Researcher: What surface does this nanobody cover on its target, a bacterial iron chaperone?

Target sequence: MAAAPEPLRALLTRLRVQLSQALPDAEEVMMYGMPGFRIDGALVAGYAAFSKQCGLYIDPGAIADNAEAISALNLKATKTGVTFSAARPITDALVKTLAVASRHKKGVQGLD

Starting nanobody: QVQLVESGGGLVQPGRSLRLSCAASGYTLRDDIIAWYRQAPGKQRELVASILIGDKAYYADSVKGRFTISRDNGKNTVYLQMNSLKPEDTAVYYCNVVFAGYWGQGTQVTVSS

Computed backbone of the complex, before any changes:
């Protein structure tokens, strides 16, 4: 993974910590050229930096189910991801909500 | 209904090129990470290349410099250009939509003199 510009790197570091706490049974991996969290072979969450913003990527169902919360923070979403930046930050609470929702949508057989 | 259709495989001699296509219906490929995997007989399926949301591409070390992944969002299709093919590239190649979890049926590539 290429190093992100300083503002974006700090945001990704915080995101990584929140994902790790939300997905304690996940393996932290570099997969598809992107850092992420894997459970039973499935990439439950991934994240990346682009030129001007960061992205958090998860199951499309988790995005759909949480569209109102994402919109309430004025964040842009695609079917699989939410982008954010220092000017338009994502909250720790929303990161955890999305990560847990993504794990649920994938039906991953982890530690149950 | 989502379908992924791979095409472009075949039998070729070492040093030649092939271009694989993965065309999707029922899902917009722009919204996900698209990966090409391959599986040779008796081996585990391995990641070959991926194209991220934002079109940055990543490659396995064994194919860097020879393979190029690209995406045509207007045709909802992802391509794998495979140059300088080697016998070690012989495998079934699969297209995968990473976060949505869809797989194609695969296309055979055989590199043999």

Modeller: It covers a largely hydrophobic patch of strands and the neighbouring loops. The target's Y32 sits among the binder's I33, A35, Y37, L47, S50, Y58 and V98, while the binder's F99, in CDR3, lies against target M34, L43, A45, Y57, I58 and T80. All structures and binding effects here are computed, not measured. Residues are numbered sequentially along each chain, without an antibody scheme.

Researcher: The first trial makes S50Q, Y58F and V98L in the binder. What happens?

Modeller: A large predicted loss. All three original residues touch target Y32, and S50, in CDR2, hydrogen-bonds to its backbone. The variant cannot be placed reliably, so crowding by the longer glutamine and leucine is only a possibility.

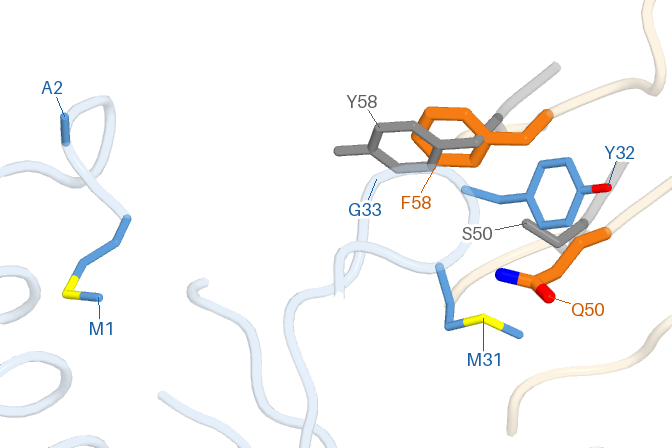
Y58F and S50Q near target M31, Y32 and G33, with old side chains gray, new ones orange and target residues blue. These views use one predicted model apiece and draw its polar contacts as dashes; the text follows the consensus of the predictions, so the two can differ.

Researcher: What about Y58N with F99N?

Modeller: Predicted binding is reduced. N58 stays against target Y32 and G33 and adds a hydrogen bond to the Y32 backbone. N99 retains a backbone hydrogen bond to target K106, but of the ring's packing partners only T80 remains. A small amide probably covers that hydrophobic patch poorly.

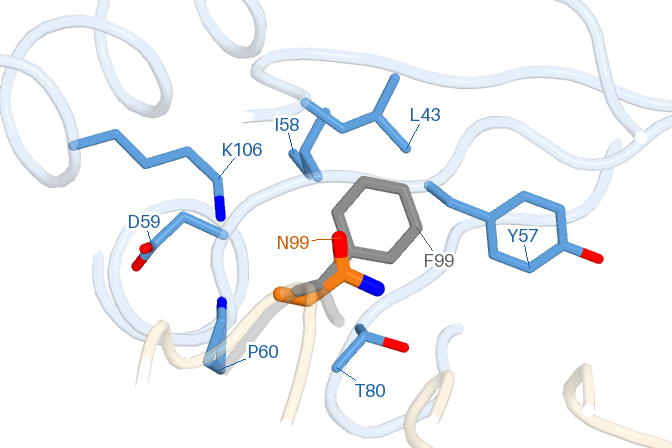
F99N beside target L43, Y57, I58, T80 and K106.

Researcher: And S50T with I53Q?

Modeller: Predicted binding is essentially unchanged, so the starting design remains the baseline. T50 touches target Y32 but loses the hydrogen bond. Q53, also in CDR2, trades packing against target Y57 for a hydrogen bond and reaches F50, while binder D32 gains hydrogen bonds to target T78 and T80. These effects may cancel.

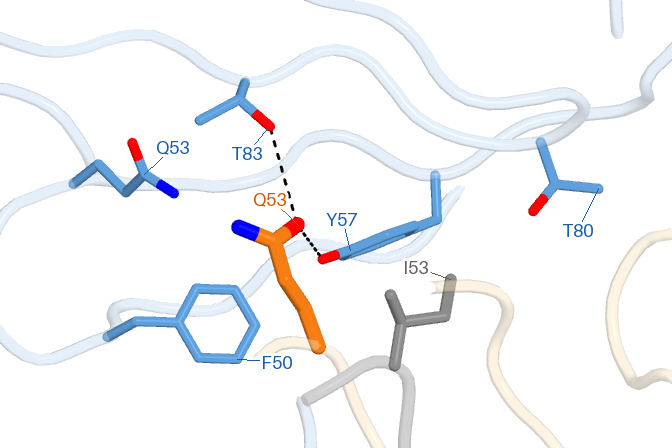
I53Q among target F50, Y57 and T80.

Researcher: How do D31W, F99M and A100L fare?

Modeller: They are predicted to weaken binding greatly. In the baseline, D31 in CDR1 meets target K79 and T80, and A100 grazes target P60. No dependable pose emerges. Losing the F99 ring could matter, as could the extra bulk at the other two positions.

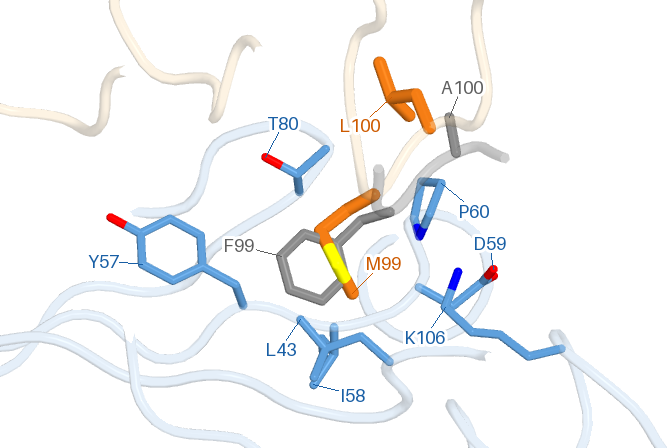
F99M and A100L near target L43, Y57, P60 and T80.

Researcher: What comes of I33V, Y58F and A100I?

Modeller: Predicted affinity is much lower. Valine shortens a CDR1 side chain that touches target Y32 and M34, phenylalanine removes the hydroxyl at 58, and isoleucine enlarges a residue near target P60. With the new arrangement uncertain, contacts cannot identify the cause.

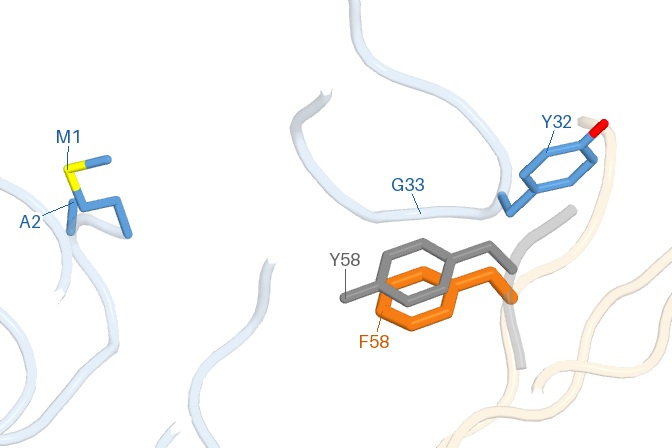
Y58F beside target Y32 and G33.

Researcher: Suppose the binder takes D32Y and F99W.

Modeller: That pair is predicted to be harmful. Binder D32 and F99 both originally rest against target T80. Two larger aromatic side chains may not fit there together, though there is no trustworthy pose to confirm it.

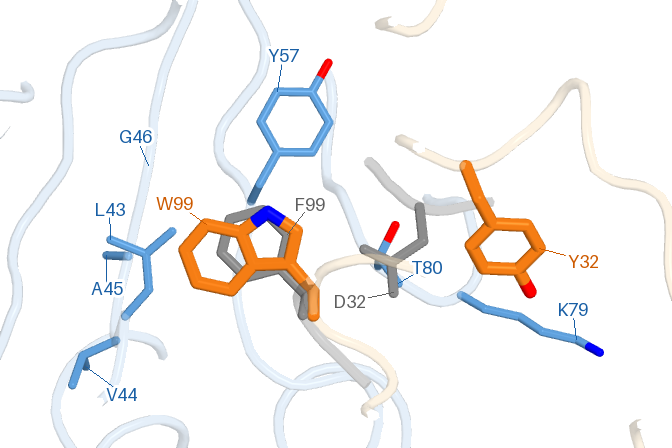
F99W and D32Y near target L43, A45, Y57 and T80.

Researcher: What about Y27H, S50G and L52I?

Modeller: A predicted loss. In the baseline, Y27 brushes target P60 and T80, and L52 brushes target Y32 and M34. Glycine removes the serine side chain beside Y32 and may loosen the binder's strand, but the variant's placement is unresolved.

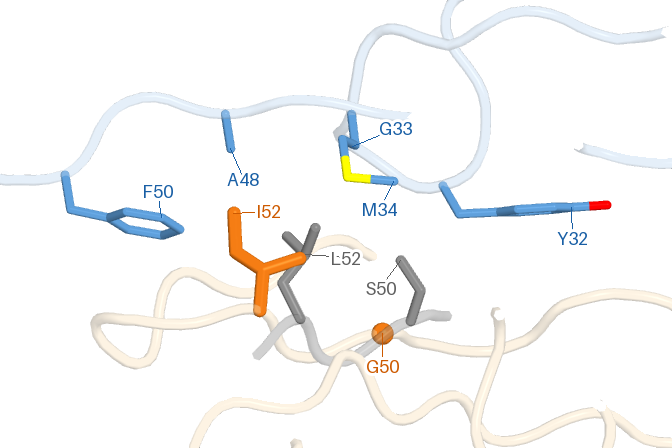
L52I and S50G near target Y32, M34 and F50.

Researcher: How does a trial of D32E, K56R and Y58D turn out?

Modeller: Predicted binding is improved, and all three changes enter the baseline. The longer E32 adds a hydrogen bond to target T80. R56 hydrogen-bonds to the backbone of target A49, where lysine had no lasting contact, and D58 still touches target Y32 and G33. Binder I33 also gains target Y57. Better reach to polar partners plausibly helps, though no change is isolated.

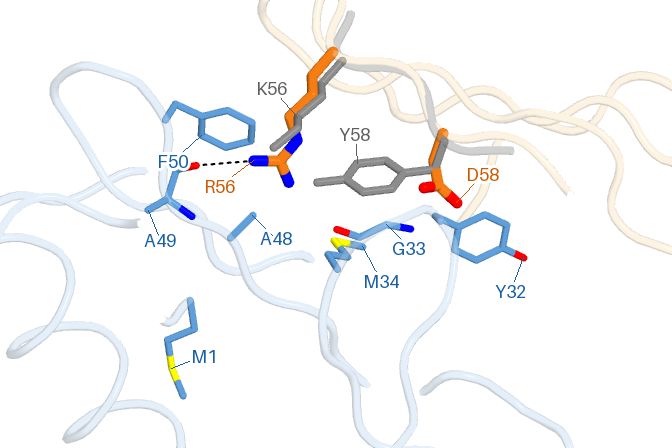
Y58D and K56R near target Y32, G33 and A49.

Researcher: From there, what do D31T, S50L and L52W do?

Modeller: They bring a large predicted loss. In this baseline D31 touches target T78, S50 touches Y32, and L52 touches Y32 and F50. The variant has no convincing pose; leucine and tryptophan may overfill the space around target Y32.

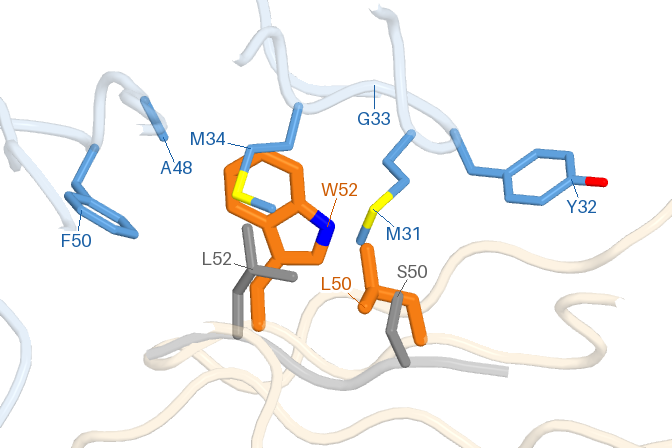
L52W and S50L near target Y32, M34 and F50.

Researcher: And G54D with D55G?

Modeller: A large predicted gain, and both are carried forward. Neither CDR2 position had a persistent target contact, but D54 now lies against target F50, while G55 remains free. That contact alone hardly explains so much. Moving the flexible glycine along by one position may let the turn adopt a more suitable shape.

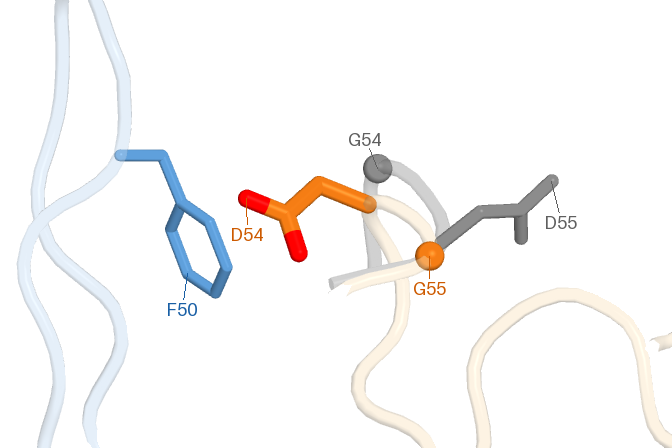
G54D and D55G beside target F50.

Researcher: What follows from I53V and V98L?

Modeller: Predicted affinity is lower. The shorter V53 gives up target F50 and only skims Y57. L98 still touches target Y32, while neighbouring F99 loses target M34 and picks up packing against V44 and K106. Even conservative changes seem able to shift the hydrophobic fit.

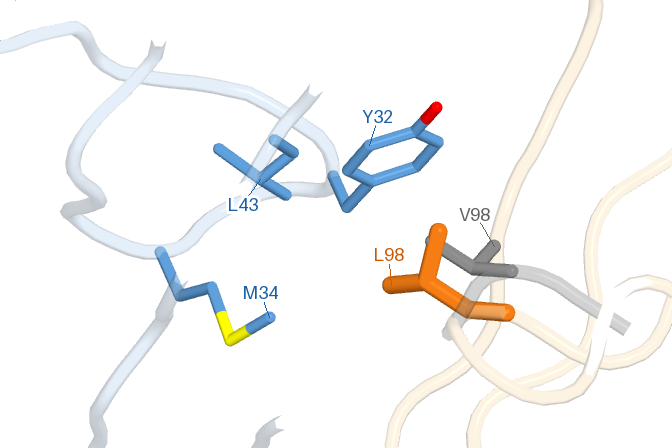
V98L near target Y32, M34 and L43.

Researcher: How about E32S, I53P and A100P?

Modeller: Together they are predicted to weaken binding. The short S32 loses the hydrogen bond to target T80, P53 moves from target F50 to Y57, and P100 settles against target P60. Binder D31 gains a backbone hydrogen bond to T80, but Y27 leaves target K79 and F99 exchanges M34 for V44. The new contacts apparently fail to compensate.

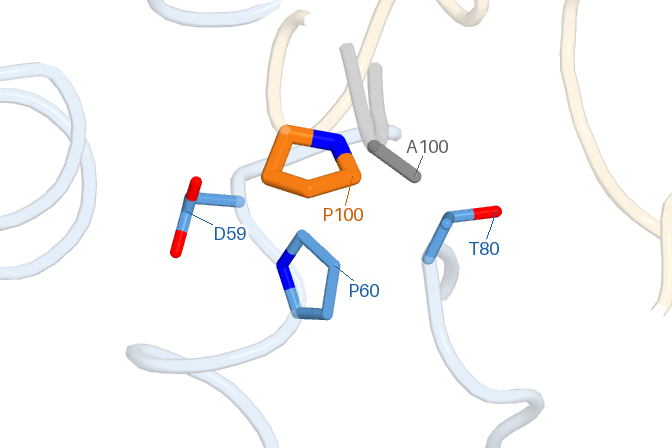
A100P beside target D59, P60 and T80.

Researcher: What do D31H, S50I and R56L give?

Modeller: Predicted binding is sharply reduced. The original residues contact target T78, Y32 and A49, respectively. Leucine's side chain cannot hydrogen-bond as arginine's can, and isoleucine may crowd Y32, but the modelled complex is too uncertain to test either explanation.

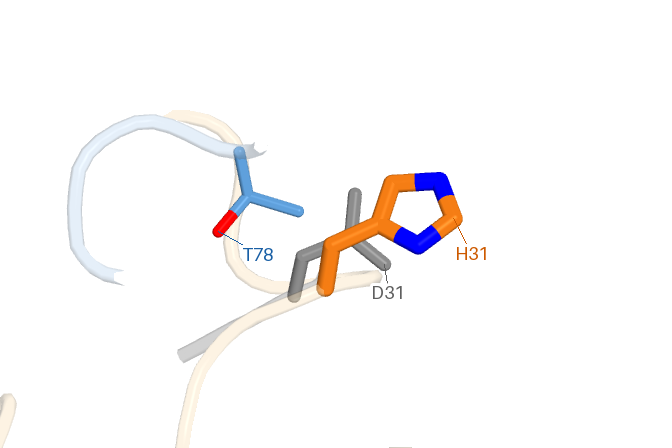
D31H beside target T78.

Researcher: And A35S, I53P and A57G?

Modeller: This set is predicted to be helpful and becomes the baseline. P53 touches both target F50 and Y57, where isoleucine touched only F50. S35 keeps alanine's contact with target Y32, and position 57 still has no steady partner. Proline's compact ring may suit the two aromatics, but it also appeared in a losing combination, so any benefit could depend on its companions.

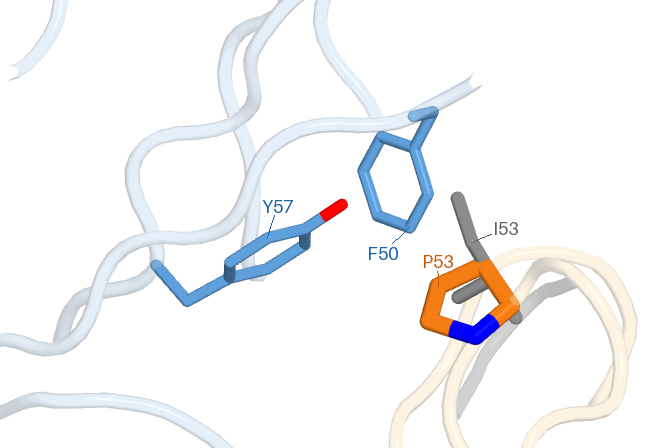
I53P beside target F50 and Y57.

Researcher: What happens with I33L and S50R?

Modeller: Predicted affinity is far lower. L33 preserves the contacts with target M34 and Y57, but R50 leaves Y32 and only grazes G33 and M34. Binder S35 also loses target Y32, and framework Y37 loses its hydrogen bond to it. Arginine seems too large for this site, disturbing its neighbours as well.

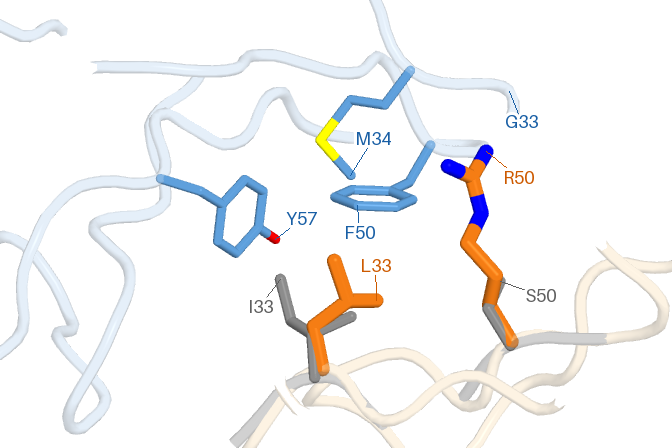
I33L and S50R near target G33, M34 and Y57, with the old binder laid onto the new pose.

Researcher: How do Y27F, L52F and F99S compare?

Modeller: They are predicted to be very harmful. F27 keeps target K79, F52 spreads across target G33, M34, A48 and F50, and binder D31 gains a salt bridge to target K76. However, S99 retains only target I58 and the backbone bond to K106, while P53 loses target Y57 and D58 loses Y32. Uncovering the hydrophobic patch probably outweighs the additions.

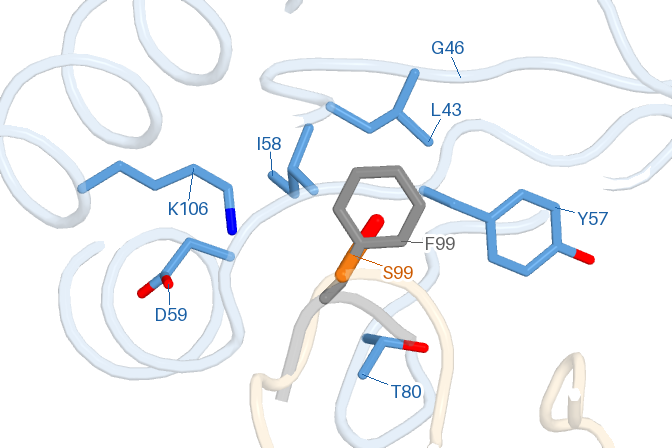
F99S among target L43, Y57, I58, T80 and K106.

Researcher: What about Y27R with R56Y?

Modeller: A large predicted loss. Tyrosine 27 rested against target K79, whereas arginine brings a like charge close to it. Y56 loses the hydrogen bond to target A49 and scarcely reaches G33, and binder E32 no longer packs against T80. Repulsion and the missing bond may both contribute.

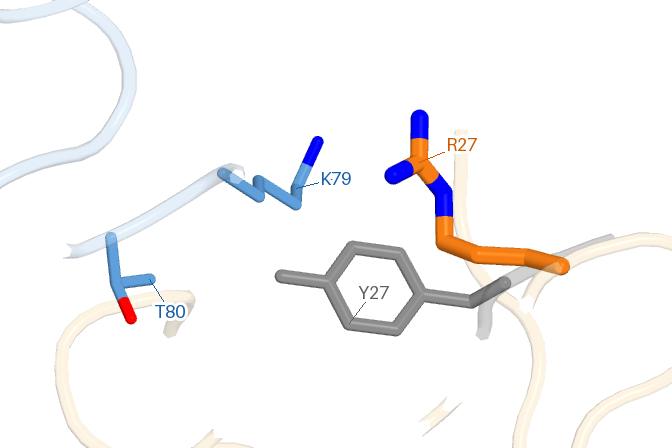
Y27R beside target K79 and T80.

Researcher: And D31N, E32M and S50A?

Modeller: Predicted binding is greatly reduced. N31 has only a glancing contact with target T78, which M32 now touches instead of hydrogen-bonding to T80. A50 stays against target Y32, but binder P53 loses Y57. Removing glutamate's polar attachment to the target loop is one plausible cause.

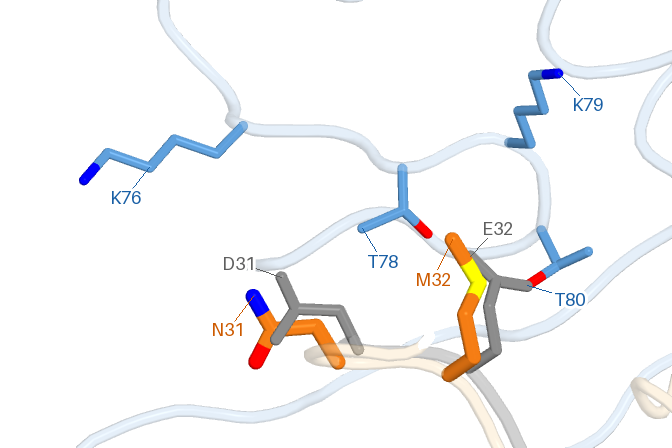
E32M and D31N near target T78, K79 and T80.

Researcher: What is the result of S50D and D58Q?

Modeller: They are predicted to weaken binding substantially. D50 still touches target Y32, Q58 replaces packing against Y32 and G33 with a hydrogen bond to the Y32 backbone, and binder F99 loses target M34. Burying a charge at 50 may be costly, although the two changes are not separated.

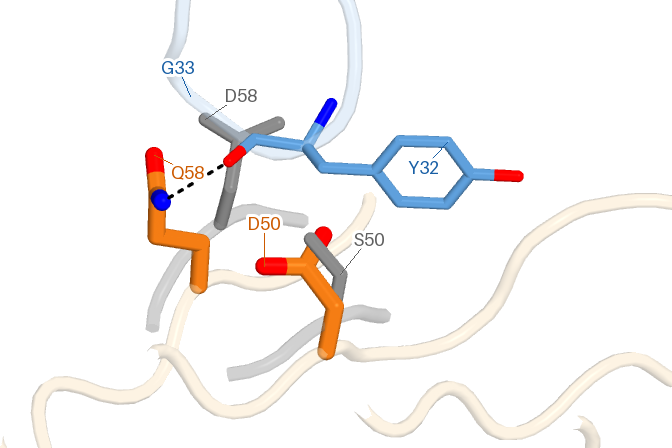
D58Q and S50D beside target Y32 and G33.

Researcher: Which design is best overall?

Modeller: The one carrying D32E, A35S, I53P, G54D, D55G, K56R, A57G and Y58D. Its predicted binding is greatly improved over the start, and its interface is modelled with confidence.

Final nanobody: QVQLVESGGGLVQPGRSLRLSCAASGYTLRDEIISWYRQAPGKQRELVASILPDGRGDYADSVKGRFTISRDNGKNTVYLQMNSLKPEDTAVYYCNVVFAGYWGQGTQVTVSS

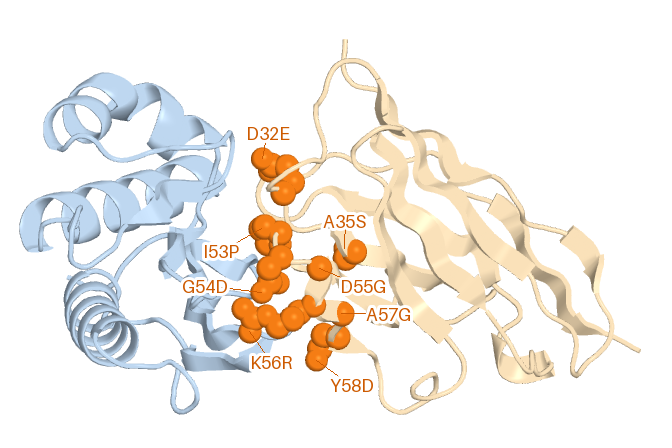
The whole final complex, with the target pale blue, the binder pale orange and side chains that differ from the start as orange spheres.

Researcher: What does this target want from a binder?

Modeller: The predictions favor two anchors. One is phenylalanine at binder 99, covering the hydrophobic strands. The other is a close fit around target Y32, formed by binder S35, L47, S50, D58 and V98, with a hydrogen bond from Y37. Position 50 appears to prefer a small, neutral side chain with a hydroxyl, as threonine is the only replacement seen without a predicted loss.

Around those anchors, they favor E32 and R56 reaching hydrogen-bond partners at target T80 and A49, a hydrophobic I33 against target M34 and Y57, and Y27 and D31 along target K79 and T78. In CDR2, the favored P53, D54, G55 turn brings its first two residues against target F50.

They disfavor bulk or charge at binder 50, replacing F99, a positive charge beside target K79, and giving up the hydrogen bonds at binder 32 and 56. Every trial combines changes, so these preferences for individual positions remain inferences.